Student: The target is a DJ-1/PfpI family protein from Paenibacillus: MKATAILLYSNFSEYELSITLSVLEQGKKRIQFVGLNDEMVVGEAGLRCVPQLSLRDAYVDQFDSFVISGCNDFEHMVEQQELFNKISEFSGKGHLVAAISSAPYLLAKAGILHGKKYTVGLNEEQRSFLGVFNEEQYCHEGVVQAGNIVTARGRYYKQFAFQVADYLNLSYSKDWY

The starting minibinder is: MSKLSDAEFAELLDELERRIDDAGSNMDEELAEEIKRELESLRKRITDPSLKDKLNFIYMKFQRNRRKNSDDDDD

The predicted pose of the binder on its target:
């Protein structure tokens, strides 16, 4: 069974990943935490994490899925062409790419949302300001799946986790959440 | 008036981000509207892709800080 890559980056949202991590563990999925580099990462609530590997060392064929939480501060993302290339590479291999809350912005920047229905934890004004979203493809739903891409609004973090686990054909109990 | 350089826009973005950070969750409506107007003005003037990305991230921080003070977090 190939691994699920979980992106760790500065100010990532711990709670948005919580149930996803739990259902992956229940399904005995191998998880690897991938950082933008090898440095310690601190989440938005202060959780200190050390990535298992960097994006540079995350070879796409070792994985079948990539999960990205949102954050309250994307400051360090402006210089992340390697991240956008990696997102595109995962999607191009047909791997699951799943992003929640503000993180679908990163998928749009990577170009993988073109022509695909999506949702995002941003209102209409915010989507318009950011200039990377196609409004015709926006779905005001909690979780949206378009082929190998799953997007979700942040308050639907449990349903997001269930969609990821279902896509990966994992065994888990919804009644636990 | 002279066109600002990318370096000058970067300084304006840094200053605006500091104002957003300093105000935090205590930002009143008048300050929020002032900051929003400045963000929109910079969006029209900045052409460099990296600076546009930084502007977008500052905008998202600004909006998230305001959302934490709101009863409406549906989006």
């Amino acid at each position: 069974m190939k691994a699920t890559a979980i992106l760790l980056y500065s100010n990532f949202s711990e709670y948005e990943l919580s149930i996803t991590l739990s259902v992956l563990e229940q399904g005995k999925k191998r998880i690897q935490f991938v950082g933008l580099n090898d440095e310690m990462v601190v989440g938005e609530a202060g959780l200190r994490c050390v990535p298992q590997l960097s994006l540079r060392d995350a070879y796409v064929d070792q994985f079948d899925s990539f999960v990205i939480s949102g954050c309250n501060d994307f400051e360090h993302m402006v210089e992340q062409q390697e991240l956008f290339n990696k997102i595109s590479e995962f999607s191009g291999k047909g791997h699951l790419v799943a992003a929640i809350s503000s993180a679908p912005y990163l998928l749009a920047k990577a170009g993988i949302l073109h022509g695909k229905k999506y949702t995002v934890g941003l209102n209409e004004e915010q989507r318009s300001f950011l200039g990377v979203f196609n409004e015709e493809q926006y779905c005001h739903e909690g979780v949206v799946q378009a082929g190998n891409i799953v997007t979700a609004r942040g308050r639907y973090y449990k349903q997001f986790a269930f969609q990821v686990a279902d896509y990966l054909n994992l065994s888990y109990s919804k009644d636990w959440y | 008036m002279s066109k600002l350089s990318d370096a000058e826009f970067a300084e304006l973005l840094d200053e605006l981000e500091r104002r957003i950070d300093d105000a935090g969750s205590n930002m009143d409506e008048e300050l929020a509207e002032e900051i929003k107007r400045e963000l929109e003005s910079l969006r029209k003037r900045i052409t460099d892709p990296s600076l546009k990305d930084k502007l977008n991230f500052i905008y998202m921080k600004f909006q998230r800080n305001r959302r934490k003070n709101s009863d409406d977090d549906d989006d």

Tutor: All structures and binding effects here come from computation rather than measurement.

Student: Were the binder to carry N56K, how would it fare?

Tutor: Likely far worse than the starting design, which remains the running best. Binder N56, in helix 3, hydrogen-bonds to target Y105 and the backbone of L130. With lysine, no reliable complex emerges, perhaps because a long, charged side chain fits poorly there.

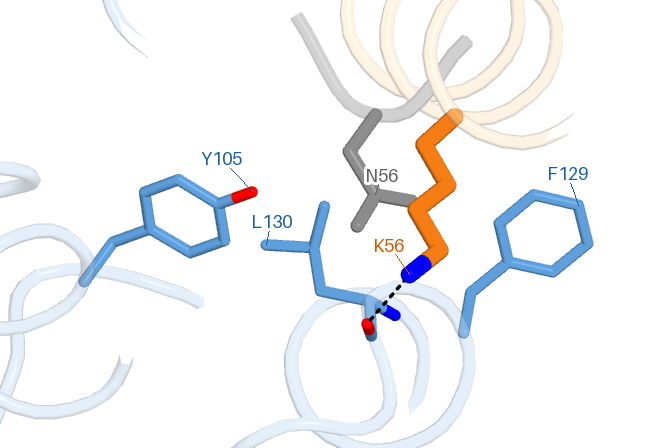
N56K beside target Y105, F129 and L130, with the old side chain gray, the new orange and target residues blue. Dashes in these pictures mark polar contacts in a single prediction; the description keeps to bonds found in a majority of the models.

Student: Does Y59S bind more tightly or more loosely than the running best?

Tutor: More loosely, by prediction. The helix 3 tyrosine lies against target Q126 and F129, while serine makes no lasting contact. The binder shifts and loses salt bridges to target E125 and K109, suggesting that the ring helps seat it.

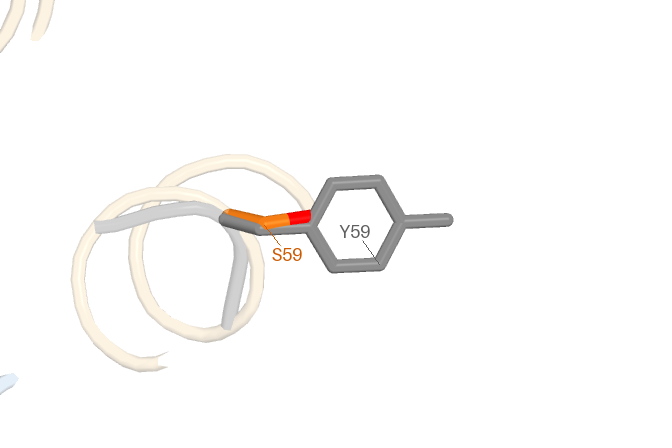
Y59S, with the old binder laid onto the new pose.

Student: Does R43L+N56F+Q63K+D74Q give the target a stronger partner?

Tutor: No, a weaker one is predicted. Binder R43 and N56 both hydrogen-bond to the target's backbone, at F129 and L130, which their hydrophobic replacements' side chains cannot do. Binder D74 also gives up the charge that pairs with target R155. The placement is uncertain, and blame cannot be divided.

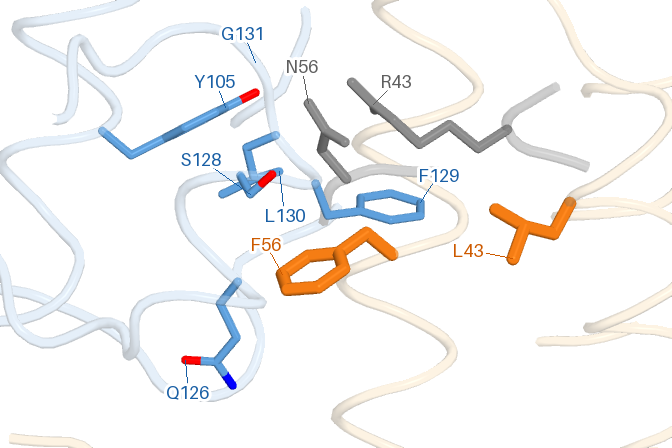
N56F and R43L near target Y105, F129 and L130.

Student: Does D75Q push affinity up or down?

Tutor: Neither, the model suggests, so it is not kept. The binder's terminal aspartate rests on target N123, and glutamine only grazes E124. That original contact seems to matter little.

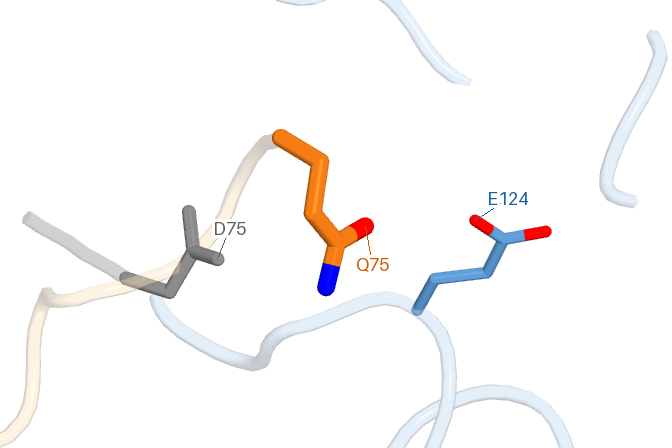
D75Q near target E124, with the old binder laid onto the new pose.

Student: Is F57R likely to gain or lose affinity?

Tutor: Likely a large gain, making it the running best. The helix 3 phenylalanine touches target F74, M77, V78 and Y105. In a shifted pose, arginine lies along target E75 and V78. With target D73, E75 and E79 nearby, positive charge plausibly suits this area, though no salt bridge from R57 appears.

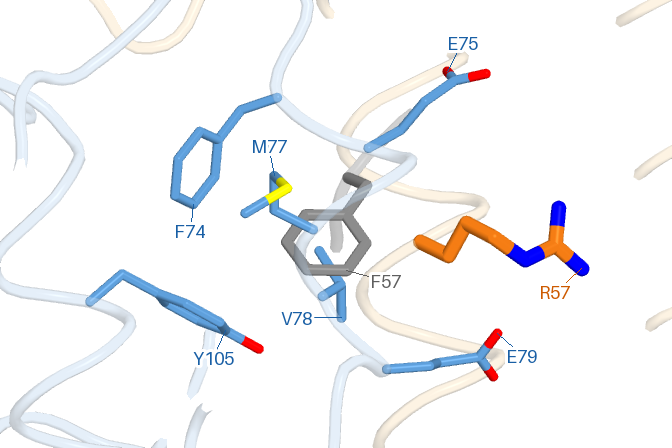
F57R among target F74, E75, V78 and E79.

Student: How would R64A+S70L+D74I fare against that running best?

Tutor: Likely on par, so we leave it. Binder R64 loses salt bridges to target D73 and E75, while L70, in the tail, settles against target S102 and L122. Binder I74 finds no stable partner. Gain and loss may cancel.

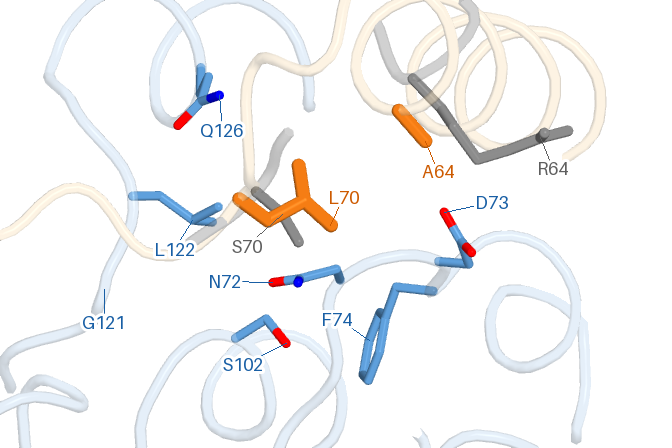
S70L and R64A near target D73, S102 and L122.

Student: Is binding tighter or looser with D53E+Y59A+D72K?

Tutor: Much looser in the prediction, with no dependable pose. The substitutions lengthen the binder's partner for target K109, reverse a charge beside target R153 and remove the ring covering target Q126, F129 and L130. Given Y59S, I suspect the ring, but it isn't isolated here.

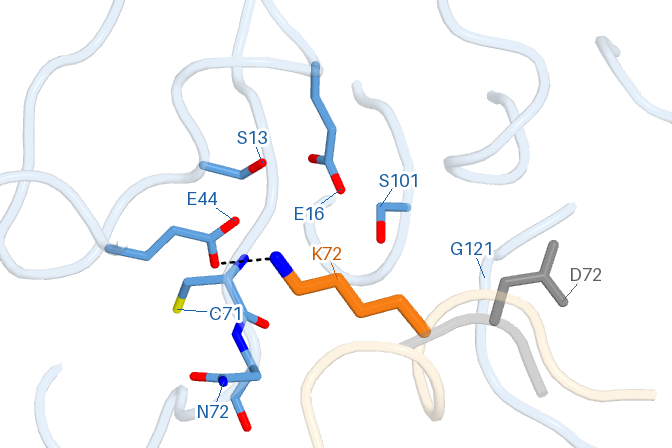
D72K near target E16, E44 and N72.

Student: Does K36E+D53K+K61E+K68L make a stronger partner?

Tutor: No, a far weaker one is expected. Binder K36 pairs with target E125, D53 pairs with target K109, and K61 rests on target E75. Reversing all three would bring like charges together, which may explain why no convincing complex forms.

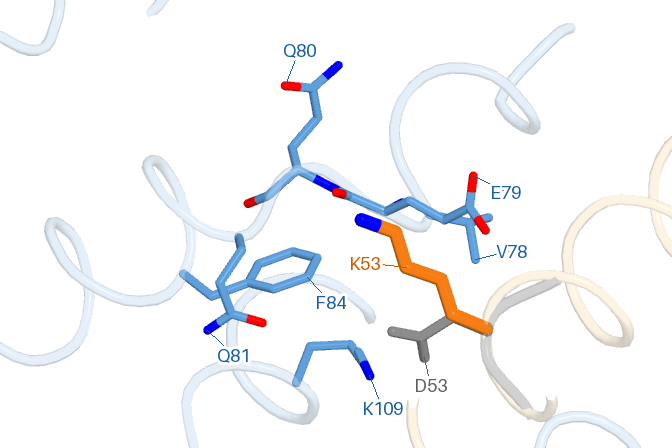
D53K near target E79 and K109, with the variant laid onto the earlier design's pose.

Student: Which way does E40K+L55F+R57K move affinity?

Tutor: Neither way, in the model, and the running best stays. Binder positions 40 and 55 still touch target F129. As the pose shifts, K57 keeps arginine's contacts and adds a salt bridge to target E79, so either positive residue seems acceptable.

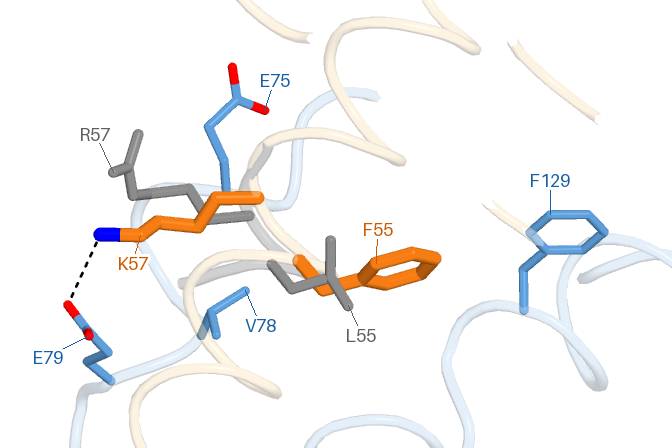
R57K and L55F near target E75, V78, E79 and F129.

Student: Should L39Y+N56V+K61Y+D75E gain or lose affinity?

Tutor: It is likely to lose a great deal. Binder Y39 adds a hydrogen bond to target F129's backbone, but V56 trades asparagine's hydrogen bonds for contact with target V78, and Y61 lets go of target E75. The binder moves, pulling E40 and L55 off target F129. The new bond apparently cannot compensate.

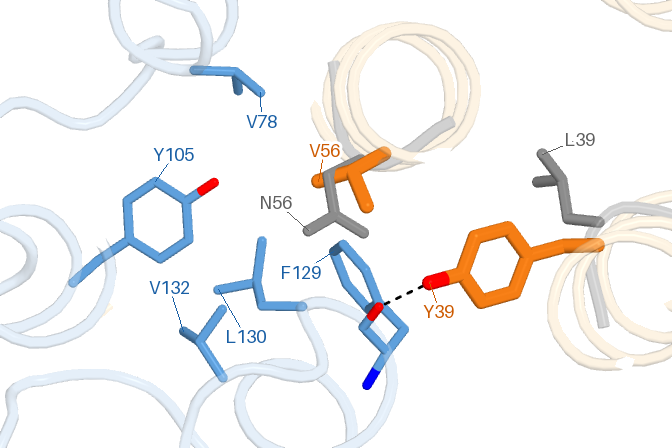
N56V and L39Y near target V78, Y105, F129 and L130.

Student: How would the binder fare with L39I+D53S+N56E+R64Q?

Tutor: Likely far worse, with no trustworthy placement. Binder positions 53 and 64 lose the charges behind their salt bridges, and 56 brings a negative charge toward target L130's backbone carbonyl. Any of these could contribute.

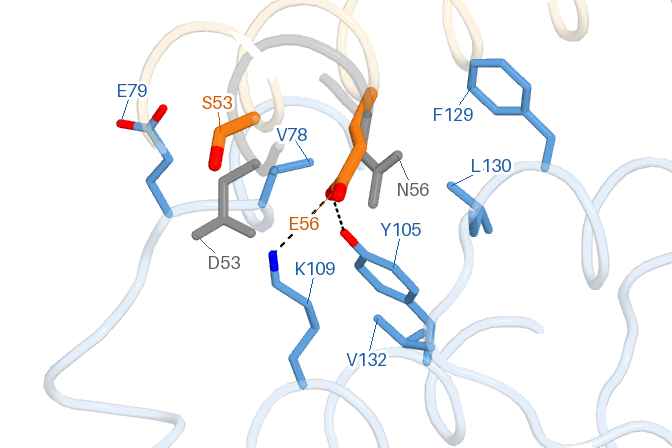
N56E and D53S near target Y105, K109 and L130.

Student: Does N56S+M60F+Q63L bind more tightly or more loosely?

Tutor: More tightly, by prediction, and it becomes the running best. Binder F60 keeps methionine's contacts with target F74, E75 and L130 and adds V78 and Y105. Binder L63 leans on target Q126, and R57 now forms a salt bridge with target E75. Binder S56 touches target V78 without asparagine's hydrogen bonds, so those are dispensable here. A small serine may leave room for the ring, but credit belongs to the trio.

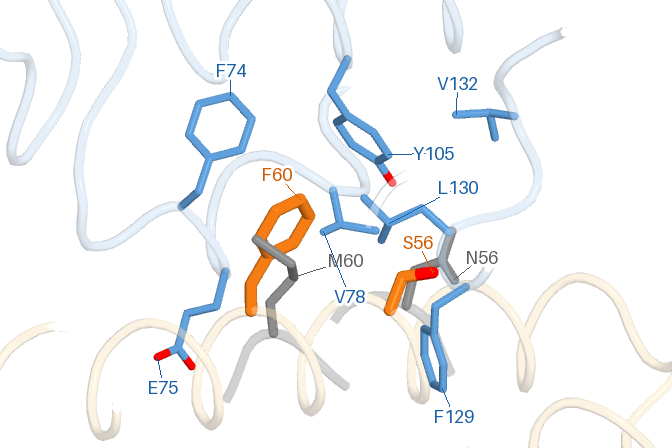
M60F and N56S among target F74, V78, Y105 and L130.

Student: Is L39M+Y59A+F60L+D72T a stronger partner than that?

Tutor: No, it is modelled as far weaker. Binder M39 still meets target F129, but A59 hardly reaches it, and L60 loses target V78 and Y105. Shrinking both neighboring rings probably leaves this hydrophobic surface poorly covered.

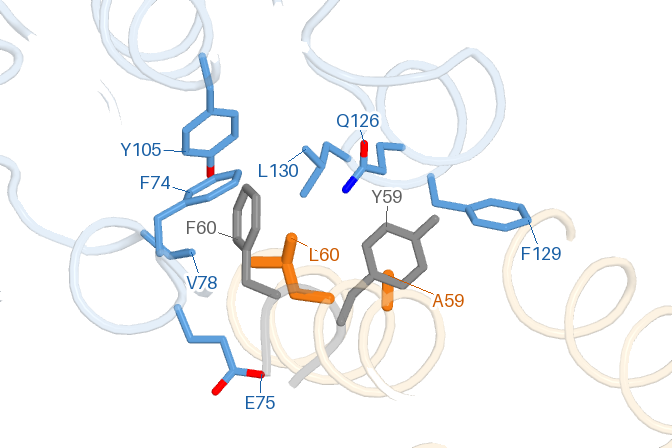
F60L and Y59A near target F74, Y105, F129 and L130.

Student: Does L39Y+E40R+D53G+Y59A send affinity up or down?

Tutor: Sharply down, the model says. Binder G53 loses the salt bridge to target K109, and A59 retains only target F129. The pose changes, and binder R40, R43 and L55 all leave that residue. A tyrosine at 39 apparently cannot stand in for the one at 59.

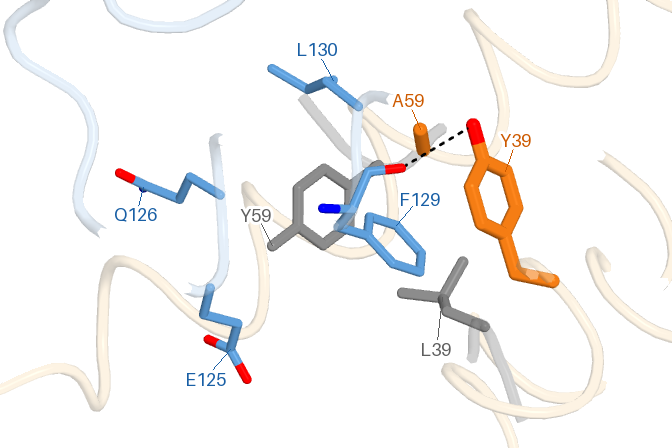
Y59A and L39Y near target Q126, F129 and L130.

Student: Is L55M+F60L+D73Y likely to gain or lose affinity?

Tutor: Likely neither, so it is not adopted. Binder M55 stays on target F129, and Y73 has no consistent partner. Binder L60 again loses target V78 and Y105, while R67 gains a salt bridge to target D73. Leucine is thus tolerable at 60, pointing suspicion toward Y59A in the earlier combination.

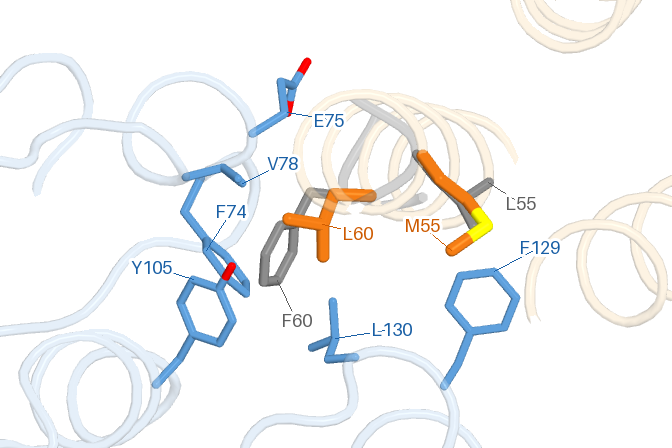
F60L and L55M near target F74, F129 and L130.

Student: How would L31I+K36R+D74I+D75R compare with the running best?

Tutor: Likely better, and it takes over. Binder I31 stays off the interface, and R36 preserves the salt bridge to target E125. The tail changes most. Binder I74, replacing a loosely placed aspartate, nestles against target N72, S102 and L122, and its backbone bonds to S101. Binder R75 goes beyond aspartate's contacts around target G121 and G154, resting on Y15 and forming salt bridges with E16 and E44. D74I appeared earlier in a neutral combination, so arginine may be what anchors the tail, though nothing isolates it.

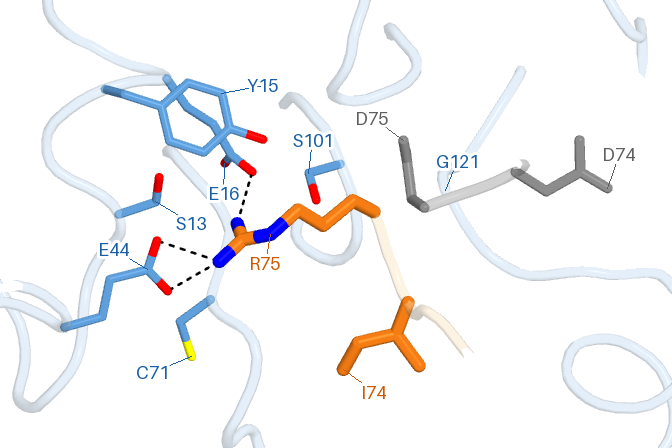
D75R and D74I near target Y15, E16, E44 and S101.

Student: Does Y59N bind more tightly or more loosely?

Tutor: Far more loosely, by prediction. Asparagine keeps target F129 but loses Q126 and L130, while binder R43 and L55 slip off F129. Like serine and alanine, it seems too small to replace the ring.

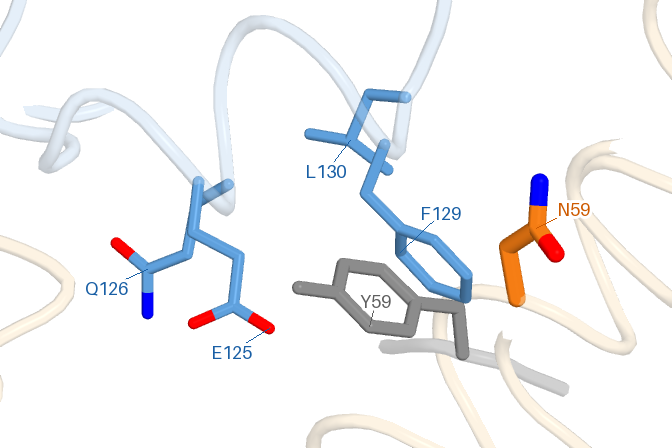
Y59N near target Q126, F129 and L130.

Student: Which design comes out best overall?

Tutor: The one carrying F57R, N56S+M60F+Q63L and L31I+K36R+D74I+D75R. It has a confidently modelled interface and is predicted to bind far better than the start: MSKLSDAEFAELLDELERRIDDAGSNMDEEIAEEIRRELESLRKRITDPSLKDKLSRIYFKFLRNRRKNSDDDIR

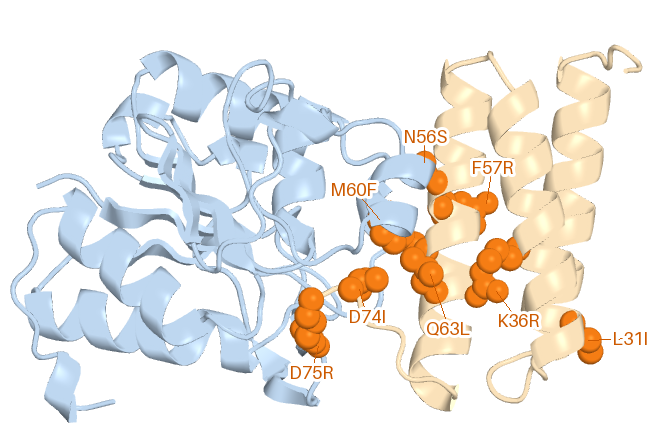
The final complex, with the target pale blue, the binder pale orange and side chains that differ from the start as orange spheres.

Student: What does this target want from a binder?

Tutor: The predictions favor a hydrophobic center bordered by complementary charges. At the center, binder Y59 covers target Q126, F129 and L130, supported by hydrophobic residues at 39 and 55. Phenylalanine or leucine at 60 meets target F74, with serine at 56 and leucine at 63 nearby.

Around that, they favor positive binder residues at 57, 61 and 64 facing the target's acidic D73–E79 stretch, another at 36 for target E125, and aspartate at 53 for target K109. In the tail, they favor I74 together with R75, which reaches target E16 and E44.

They argue against shrinking binder Y59 or putting lysine at 56. Reversed interface charges, and phenylalanine, valine or glutamate at 56, also look unfavorable, though that evidence comes only from combined substitutions.